Nanobody variants against a bacterial nitrogen fixation protein

The nanobody covered a patch of a bacterial nitrogen fixation protein made up of helices, strands and loops. This surface combined aliphatic side chains, prolines and aromatic rings with several basic residues.

Target sequence: MKVAFATKSLDKIDDHFGHAKTMAIYEVDETGYKFIEYRHFEDIPDEEYDKIAYKVEGIKDCTIVYVIAIGATAAARIVKARIHPVKVNEPTPIEEMLEKLVDTLNTNPPPWLRKALTDSKEKI

Starting nanobody: QLQLVESGGGLVQAGGSLRLSCTASGSPIYMGWFRQGPGKEREFVAYIGVGDGDTYYADSVKGRFTISRDNAKNTLYLQMNSLKSEDTAVYYCAATPPFSSLELVWGKGTRVTVSS

The predicted pose of the binder on its target:
Amino acid sequence: MKVAFATKSLDKIDDHFGHAKTMAIYEVDETGYKFIEYRHFEDIPDEEYDKIAYKVEGIKDCTIVYVIAIGATAAARIVKARIHPVKVNEPTPIEEMLEKLVDTLNTNPPPWLRKALTDSKEKI
Amino acid sequence: QLQLVESGGGLVQAGGSLRLSCTASGSPIYMGWFRQGPGKEREFVAYIGVGDGDTYYADSVKGRFTISRDNAKNTLYLQMNSLKSEDTAVYYCAATPPFSSLELVWGKGTRVTVSS
């Protein structure tokens, strides 16, 4: 499954969802994680509804998005798109959070997370 | 902080129906039901995505139980039909809070007893 990280530093979860110009994308499963790409988001005029839709579309293939801050409107739209927002209280290394996620997948993941992982592995 | 309060448990005869409720004090992104029967481990029953309304059921309850949610009341329901003695358990509401960990938050549970 794919996960996104809002990042300025490229190595920490340290950016606001609404302002983030870069998302780091990783592939994750119970065996580990792999860096995929940085996704870049252009500055869009300050019309909140267009800005939110633009970012959600750019990560709609992701199951989780990690951010340091997010507004209620953006959070509601992300959840409606079947993306789980996780907010950190302070800048957190991306690799540290990925290790925790891999541990969760190997122990007792919530049913919705287990389903998302299984669905990401299915092919025609 | 997300808090969950269950209600609606009780004694019911086999073949009967019962509806459980769970009111959340926060804004969960997933809500669901688990149950623990006598001498058994806690097992999954059903969940619903708050944002998309998508539902998922354990095979043992499929076709008999219906999970639903009233968004205005922030309340989760489990309609249990065609109850069997095997459905006797403590039923727990569970939810995933937004913006924190991927862990489940649990209610205290409501007891359902199905008599034959």
């Amino acid at each position: 499954m794919k996960v996104a990280f809002a990042t300025k530093s490229l190595d920490k979860i340290d950016d606001h969802f609404g302002h983030a110009k870069t998302m780091a994308i990783y592939e994750v499963d119970e065996t580990g994680y792999k860096f995929i790409e940085y996704r870049h988001f252009e500055d869009i005029p300050d019309e909140e509804y267009d800005k939110i839709a633009y970012k959600v579309e750019g990560i709609k293939d992701c199951t989780i998005v990690y951010v340091i801050a997010i507004g209620a409107t953006a959070a509601a739209r992300i959840v409606k798109a079947r993306i789980h927002p996780v907010k950190v209280n302070e800048p957190t290394p991306i690799e540290e959070m990925l290790e925790k996620l891999v541990d969760t997948l190997n122990t007792n993941p919530p049913p919705w997370l287990r389903k998302a992982l299984t669905d990401s592995k299915e092919k025609i | 902080q997300l808090q969950l309060v269950e209600s609606g448990g009780g004694l019911v005869q086999a073949g009967g129906s019962l509806r459980l409720s769970c009111t959340a004090s926060g804004s969960p992104i997933y809500m669901g039901w688990f149950r623990q029967g006598p001498g058994k481990e806690r097992e999954f029953v059903a969940y619903i995505g708050v944002g998309d309304g998508d539902t998922y059921y354990a095979d043992s309850v499929k076709g008999r139980f219906t999970i639903s949610r009233d968004n205005a009341k922030n309340t989760l329901y489990l309609q249990m039909n065609s109850l069997k003695s095997e459905d006797t358990a403590v039923y727990y509401c569970a939810a995933t809070p937004p913006f924190s960990s991927l862990e489940l938050v649990w209610g205290k549970g409501t007891r359902v007893t199905v008599s034959s």

All structures were computed, and every verdict on binding came from a prediction of interface quality rather than a measurement. Residues are numbered sequentially along each chain, not by an antibody scheme. Each mutant was made from, and compared with, the working design, meaning the best nanobody up to that point.

1. L102V was predicted to bind more weakly than the starting design. The binder's L102 had rested against target residues I64, H84, V86 and W112. The mutant could not be placed reliably, but valine was probably too short to span this largely hydrophobic group.

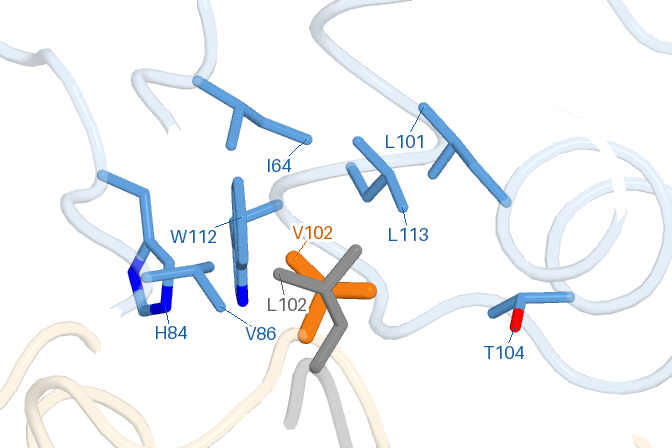
L102V near target I64, H84, V86 and W112, with the old side chain in gray, the new one in orange and target residues in blue. Here and below, any dashes link polar atoms that lie close in one sampled model; some don't hold up in repeat predictions, and the text doesn't count them.

2. Y30F was far less likely to bind, by the model. The binder's tyrosine had lain against target W112, and no dependable complex emerged with phenylalanine. Since the substitution removed only a hydroxyl, that group appeared to matter, although the contacts did not show why.

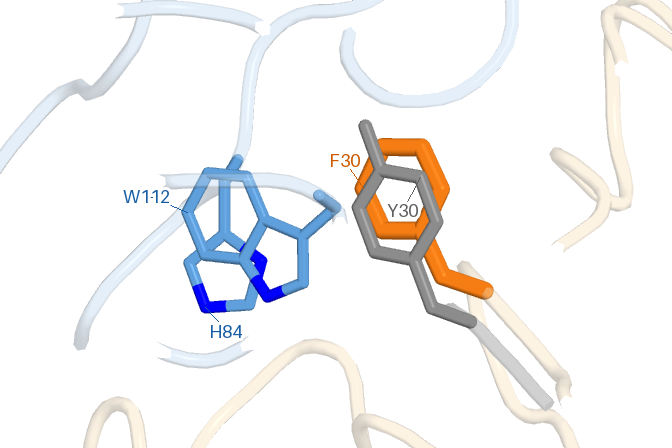
Y30F beside target H84 and W112.

3. Y47W/Y56S was predicted to be damaging. Binder Y47 had met target P111 and W112, while binder Y56 lay along target K115. The mutant's binding mode was uncertain, so the cost could have come from enlarging one ring, removing the other, or both.

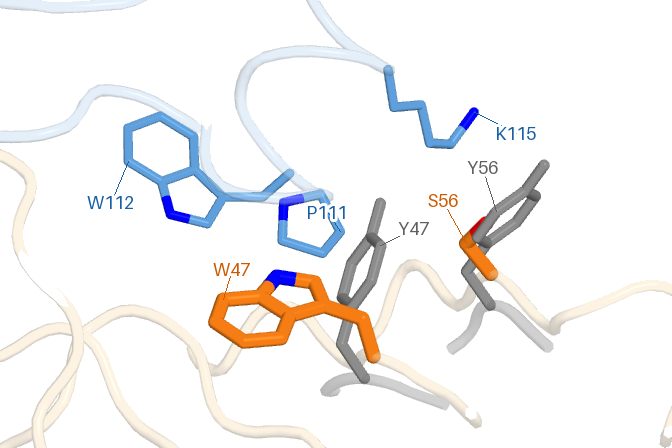
Y47W/Y56S with target P111, W112 and K115.

4. L102Y was inferior by the score. The leucine's contacts with target I64, H84, V86 and W112 gave way to a poorly defined complex. With both the smaller valine and the larger, more polar tyrosine disfavored, the site seemed to select for leucine's size and shape.

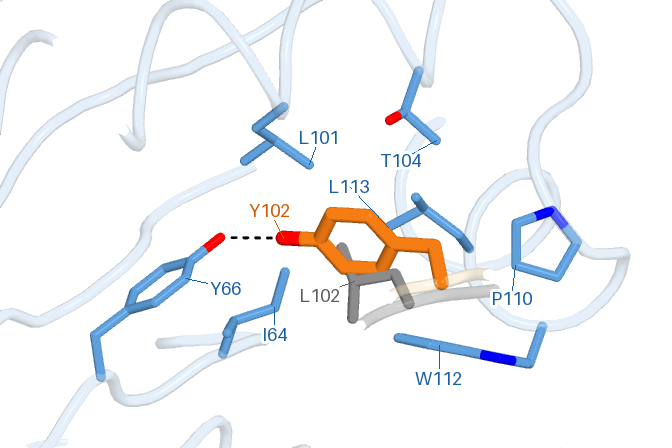
L102Y among target I64, Y66, P110 and W112.

5. With S100F, predicted binding was weaker. The binder's serine had only grazed target V86 and K87, and the model found no convincing arrangement for the mutant. There may have been too little room for a phenyl ring beside this target strand.

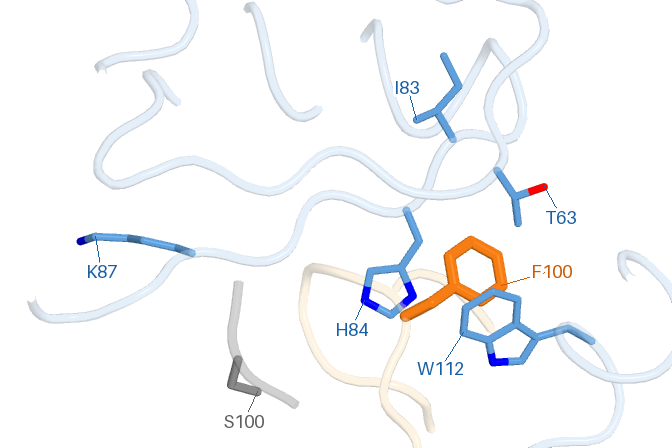
S100F laid onto the earlier design's pose, near target I83, H84 and K87.

6. F99Q/S101Q was predicted to bind much more weakly. Binder F99 had contacted target I70, A75, P85 and K87, with a main-chain hydrogen bond to K87, whereas binder S101 only brushed target H84. Loss of the ring's nonpolar packing was a plausible cause, but the mutant's placement was unreliable and neither substitution was tested alone.

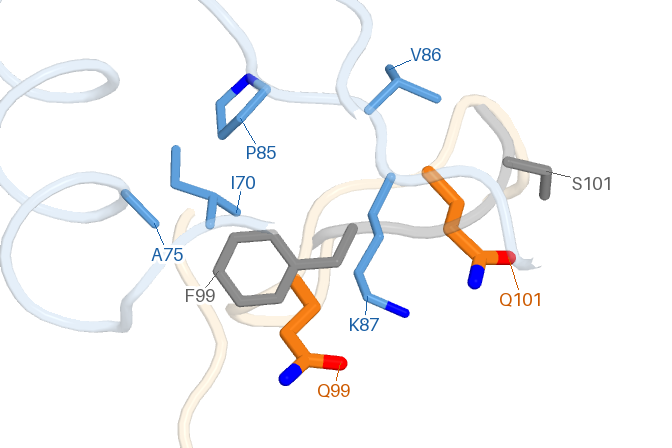
F99Q/S101Q with target I70, A75, P85 and K87.

7. G49R was predicted to bind more tightly and became the working design. Glycine had made no lasting contact, whereas arginine lay against target V79 and R82 and hydrogen-bonded to the backbone of V79. These gains apparently outweighed the cost of bringing a positive charge close to target R82.

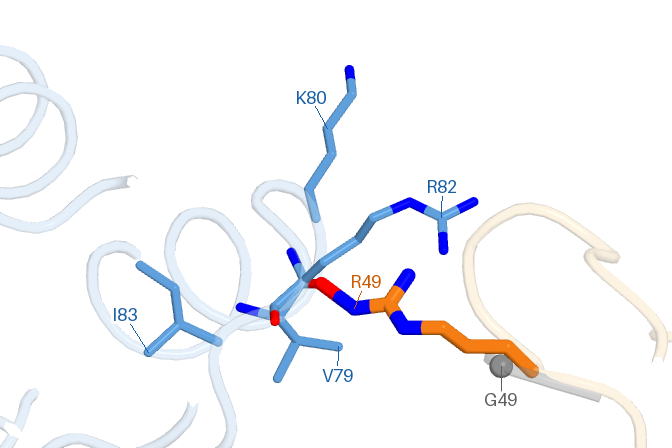
G49R beside target V79, K80 and R82.

8. By the model, L104V was less likely to bind. Both leucine and valine touched target P110, so the contacts did not explain the difference. The shorter, beta-branched side chain may have covered the proline less well.

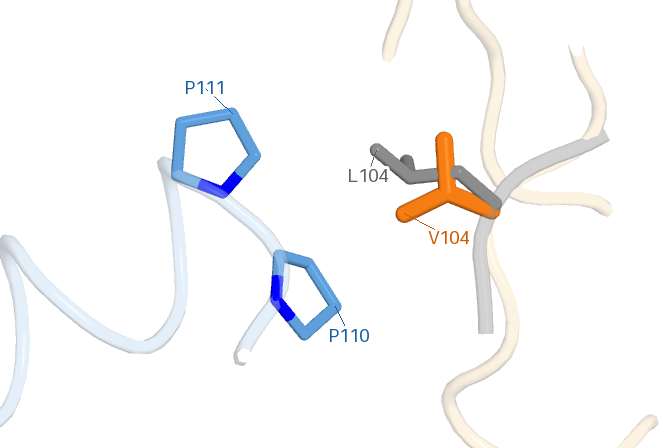
L104V next to target P110 and P111.

9. T96D/S101N was superior by the score, and both substitutions were carried forward. Binder D96 kept the threonine's hydrogen bond and packing with target W112. Binder N101 lightly touched target V86 and M97, where serine had had no steady partner, while binder D54 lost its packing against target R82. The gain could not be assigned to either substitution alone.

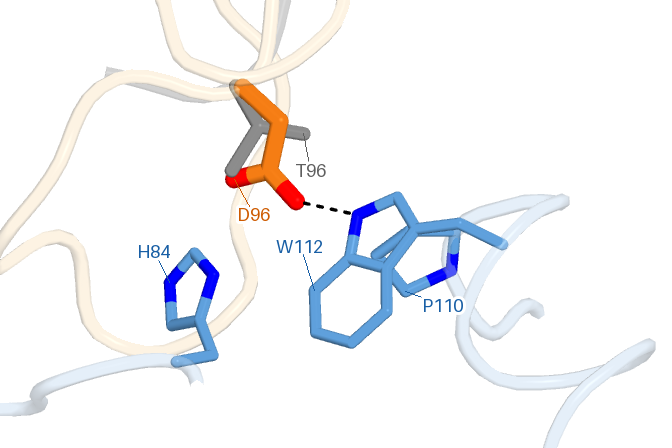
T96D with target H84, P110 and W112.

10. I29T was predicted to be tolerated, with about the same binding, and was not kept. Isoleucine had contacted target V79 and H84, while threonine scarcely reached V79. Binder S100 gained a backbone hydrogen bond to target H84, which may have offset the lost packing.

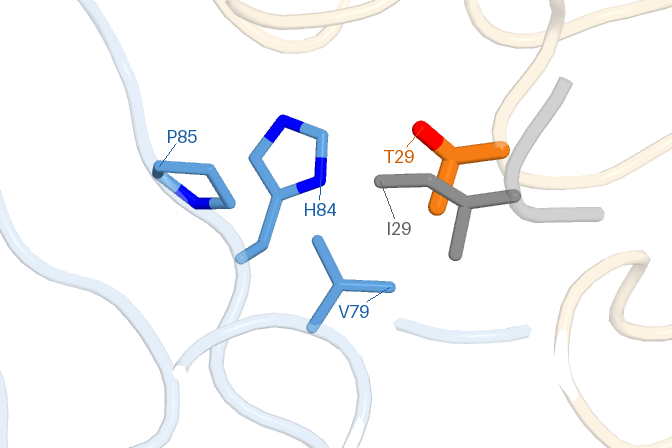
I29T near target V79, H84 and P85.

11. Predicted binding was far weaker for Y30G/R49K, which gave no trustworthy complex. Glycine removed the ring that had met target W112. Lysine kept the positive charge, but may not have reproduced arginine's hydrogen bond to the backbone of target V79 or its packing with R82. The two effects could not be separated.

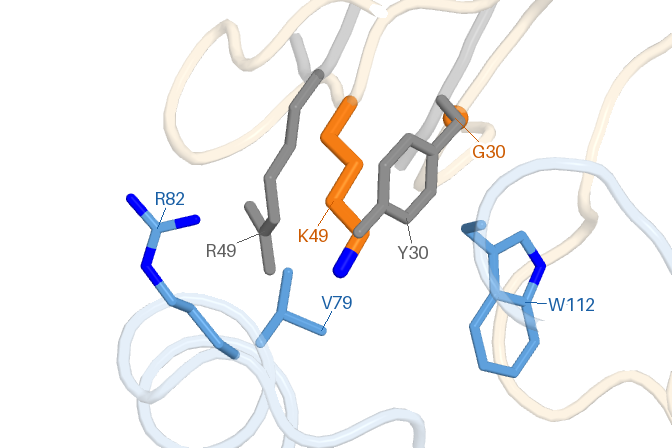
Y30G/R49K with target V79, R82 and W112.

12. P28A was predicted to be advantageous and joined the working design. Neither proline nor alanine touched the target consistently, so the contacts offered no explanation. Releasing proline's backbone constraint may have helped the binder loop that carried I29 and Y30 to settle.

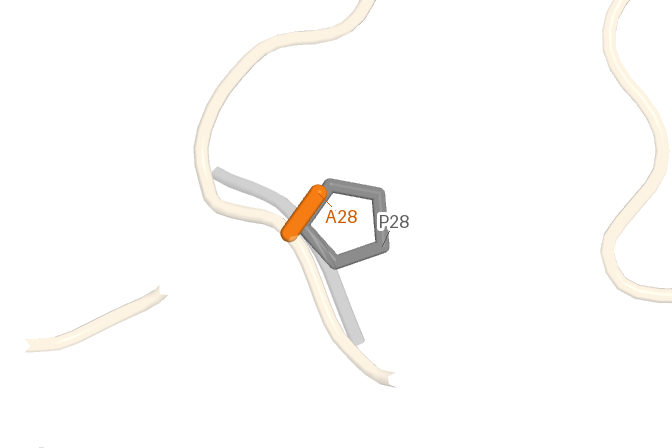
P28A, with no target residue close enough to be drawn.

13. N101D left predicted binding about unchanged, and the working design kept asparagine. Contact with target V86 was exchanged for a salt bridge to target K100, and binder S100 gained a hydrogen bond to target H84. The cost of stripping water from a charged group may have cancelled these gains.

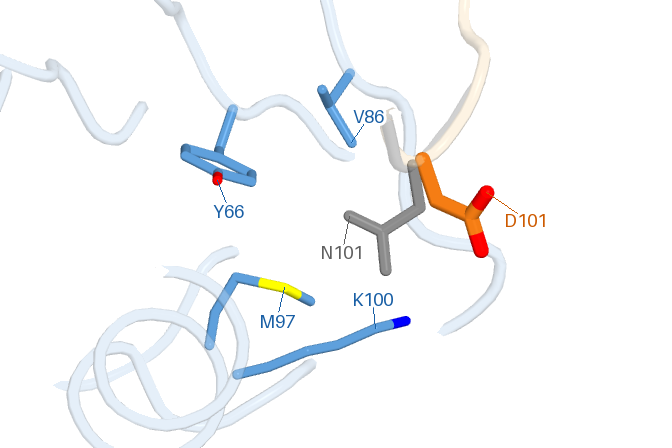
N101D near target V86, M97 and K100.

14. Y30R/S100P was far inferior by the score. Binder Y30 had leaned on target W112, and binder S100 had skimmed target H84, P85 and V86. The mutant's position on the target was unresolved. Replacing a ring with a charged chain, constraining the loop with proline, or both could have been responsible.

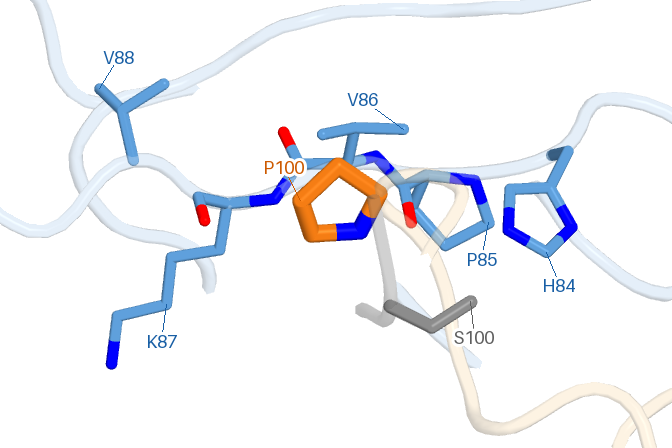
S100P laid onto the earlier design's pose, along target H84, P85, V86 and K87.

15. On its own, Y47W was predicted to bind more weakly. Tryptophan met target P111 and W112 just as tyrosine had, so the larger ring gained no partners and perhaps fitted less well. This suggested that it had contributed to the decline in mutant 3, though the effect of Y56S remained unknown.

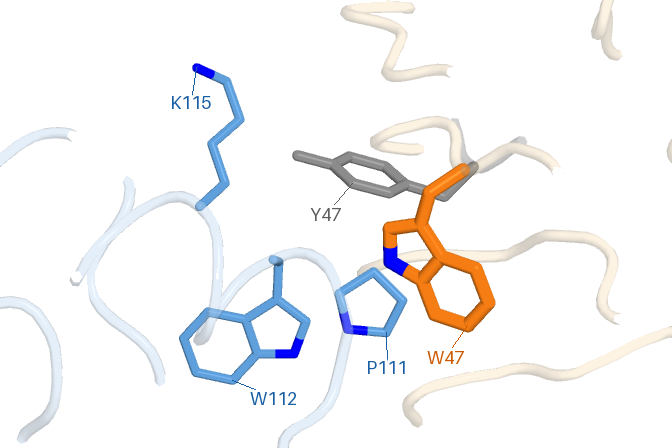
Y47W beside target P111, W112 and K115.

16. R49G/N101S, which restored two starting residues, was predicted to be severely damaging. Glycine lost arginine's hydrogen bond to target V79 and its packing with V79 and R82, and serine lost asparagine's contact with target V86. A new hydrogen bond from binder S100 to target H84 did not make up the difference. Mutant 7 suggested that losing arginine explained at least part of the decline.

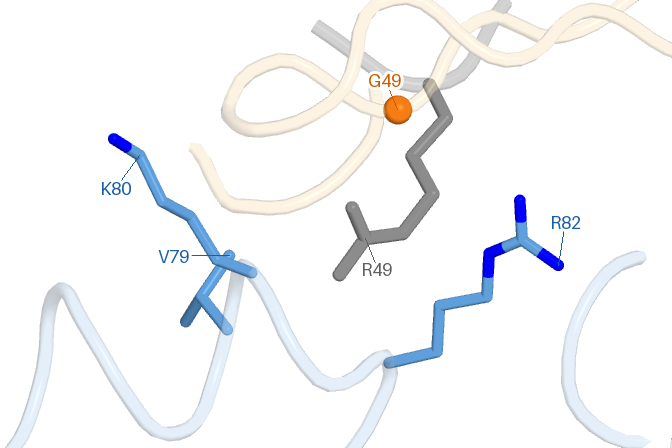
R49G near target V79, K80 and R82.

The best design overall was mutant 12, which carried P28A/G49R/T96D/S101N. It was predicted to bind far more tightly than the start, and its interface was modelled with confidence.

Final nanobody: QLQLVESGGGLVQAGGSLRLSCTASGSAIYMGWFRQGPGKEREFVAYIRVGDGDTYYADSVKGRFTISRDNAKNTLYLQMNSLKSEDTAVYYCAADPPFSNLELVWGKGTRVTVSS

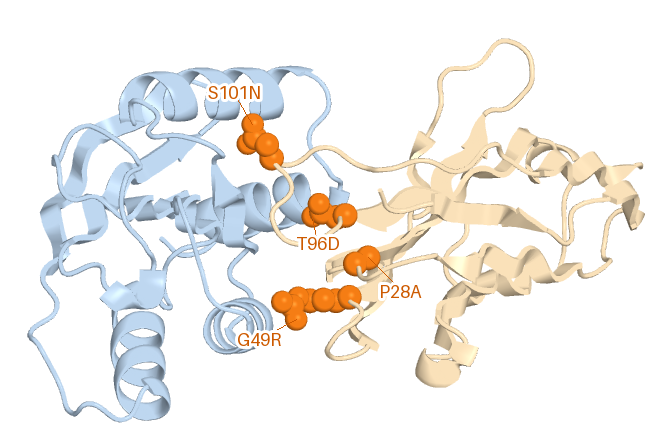
The whole final complex, with the target in pale blue, the binder in pale orange and the side chains that differ from the start as orange spheres.

The predictions favored a binder that surrounded target P110, P111 and W112 with aromatic and aliphatic side chains. On the binder, tyrosine was preferred at 30 and 47, and leucine at 102 and 104. Binder F34 and F44 also met target P111 but were never varied. Binder F99 supplied a ring against target I70, A75 and P85, although it was only replaced in a double mutant.

Near target V79 and R82, the model favored arginine at binder position 49, long enough to hydrogen-bond to the target backbone, alongside the unvaried salt bridges from binder D52 and D54 to R82. It also favored alanine over proline at binder position 28, and the polar pair D96 and N101. Threonine at 29 and aspartate at 101 were tolerated without predicted benefit.

By the same predictions, the binder changes to avoid were shortening L102 or L104 to valine, putting bulkier rings at 47, 100 or 102, and replacing Y30, even with phenylalanine.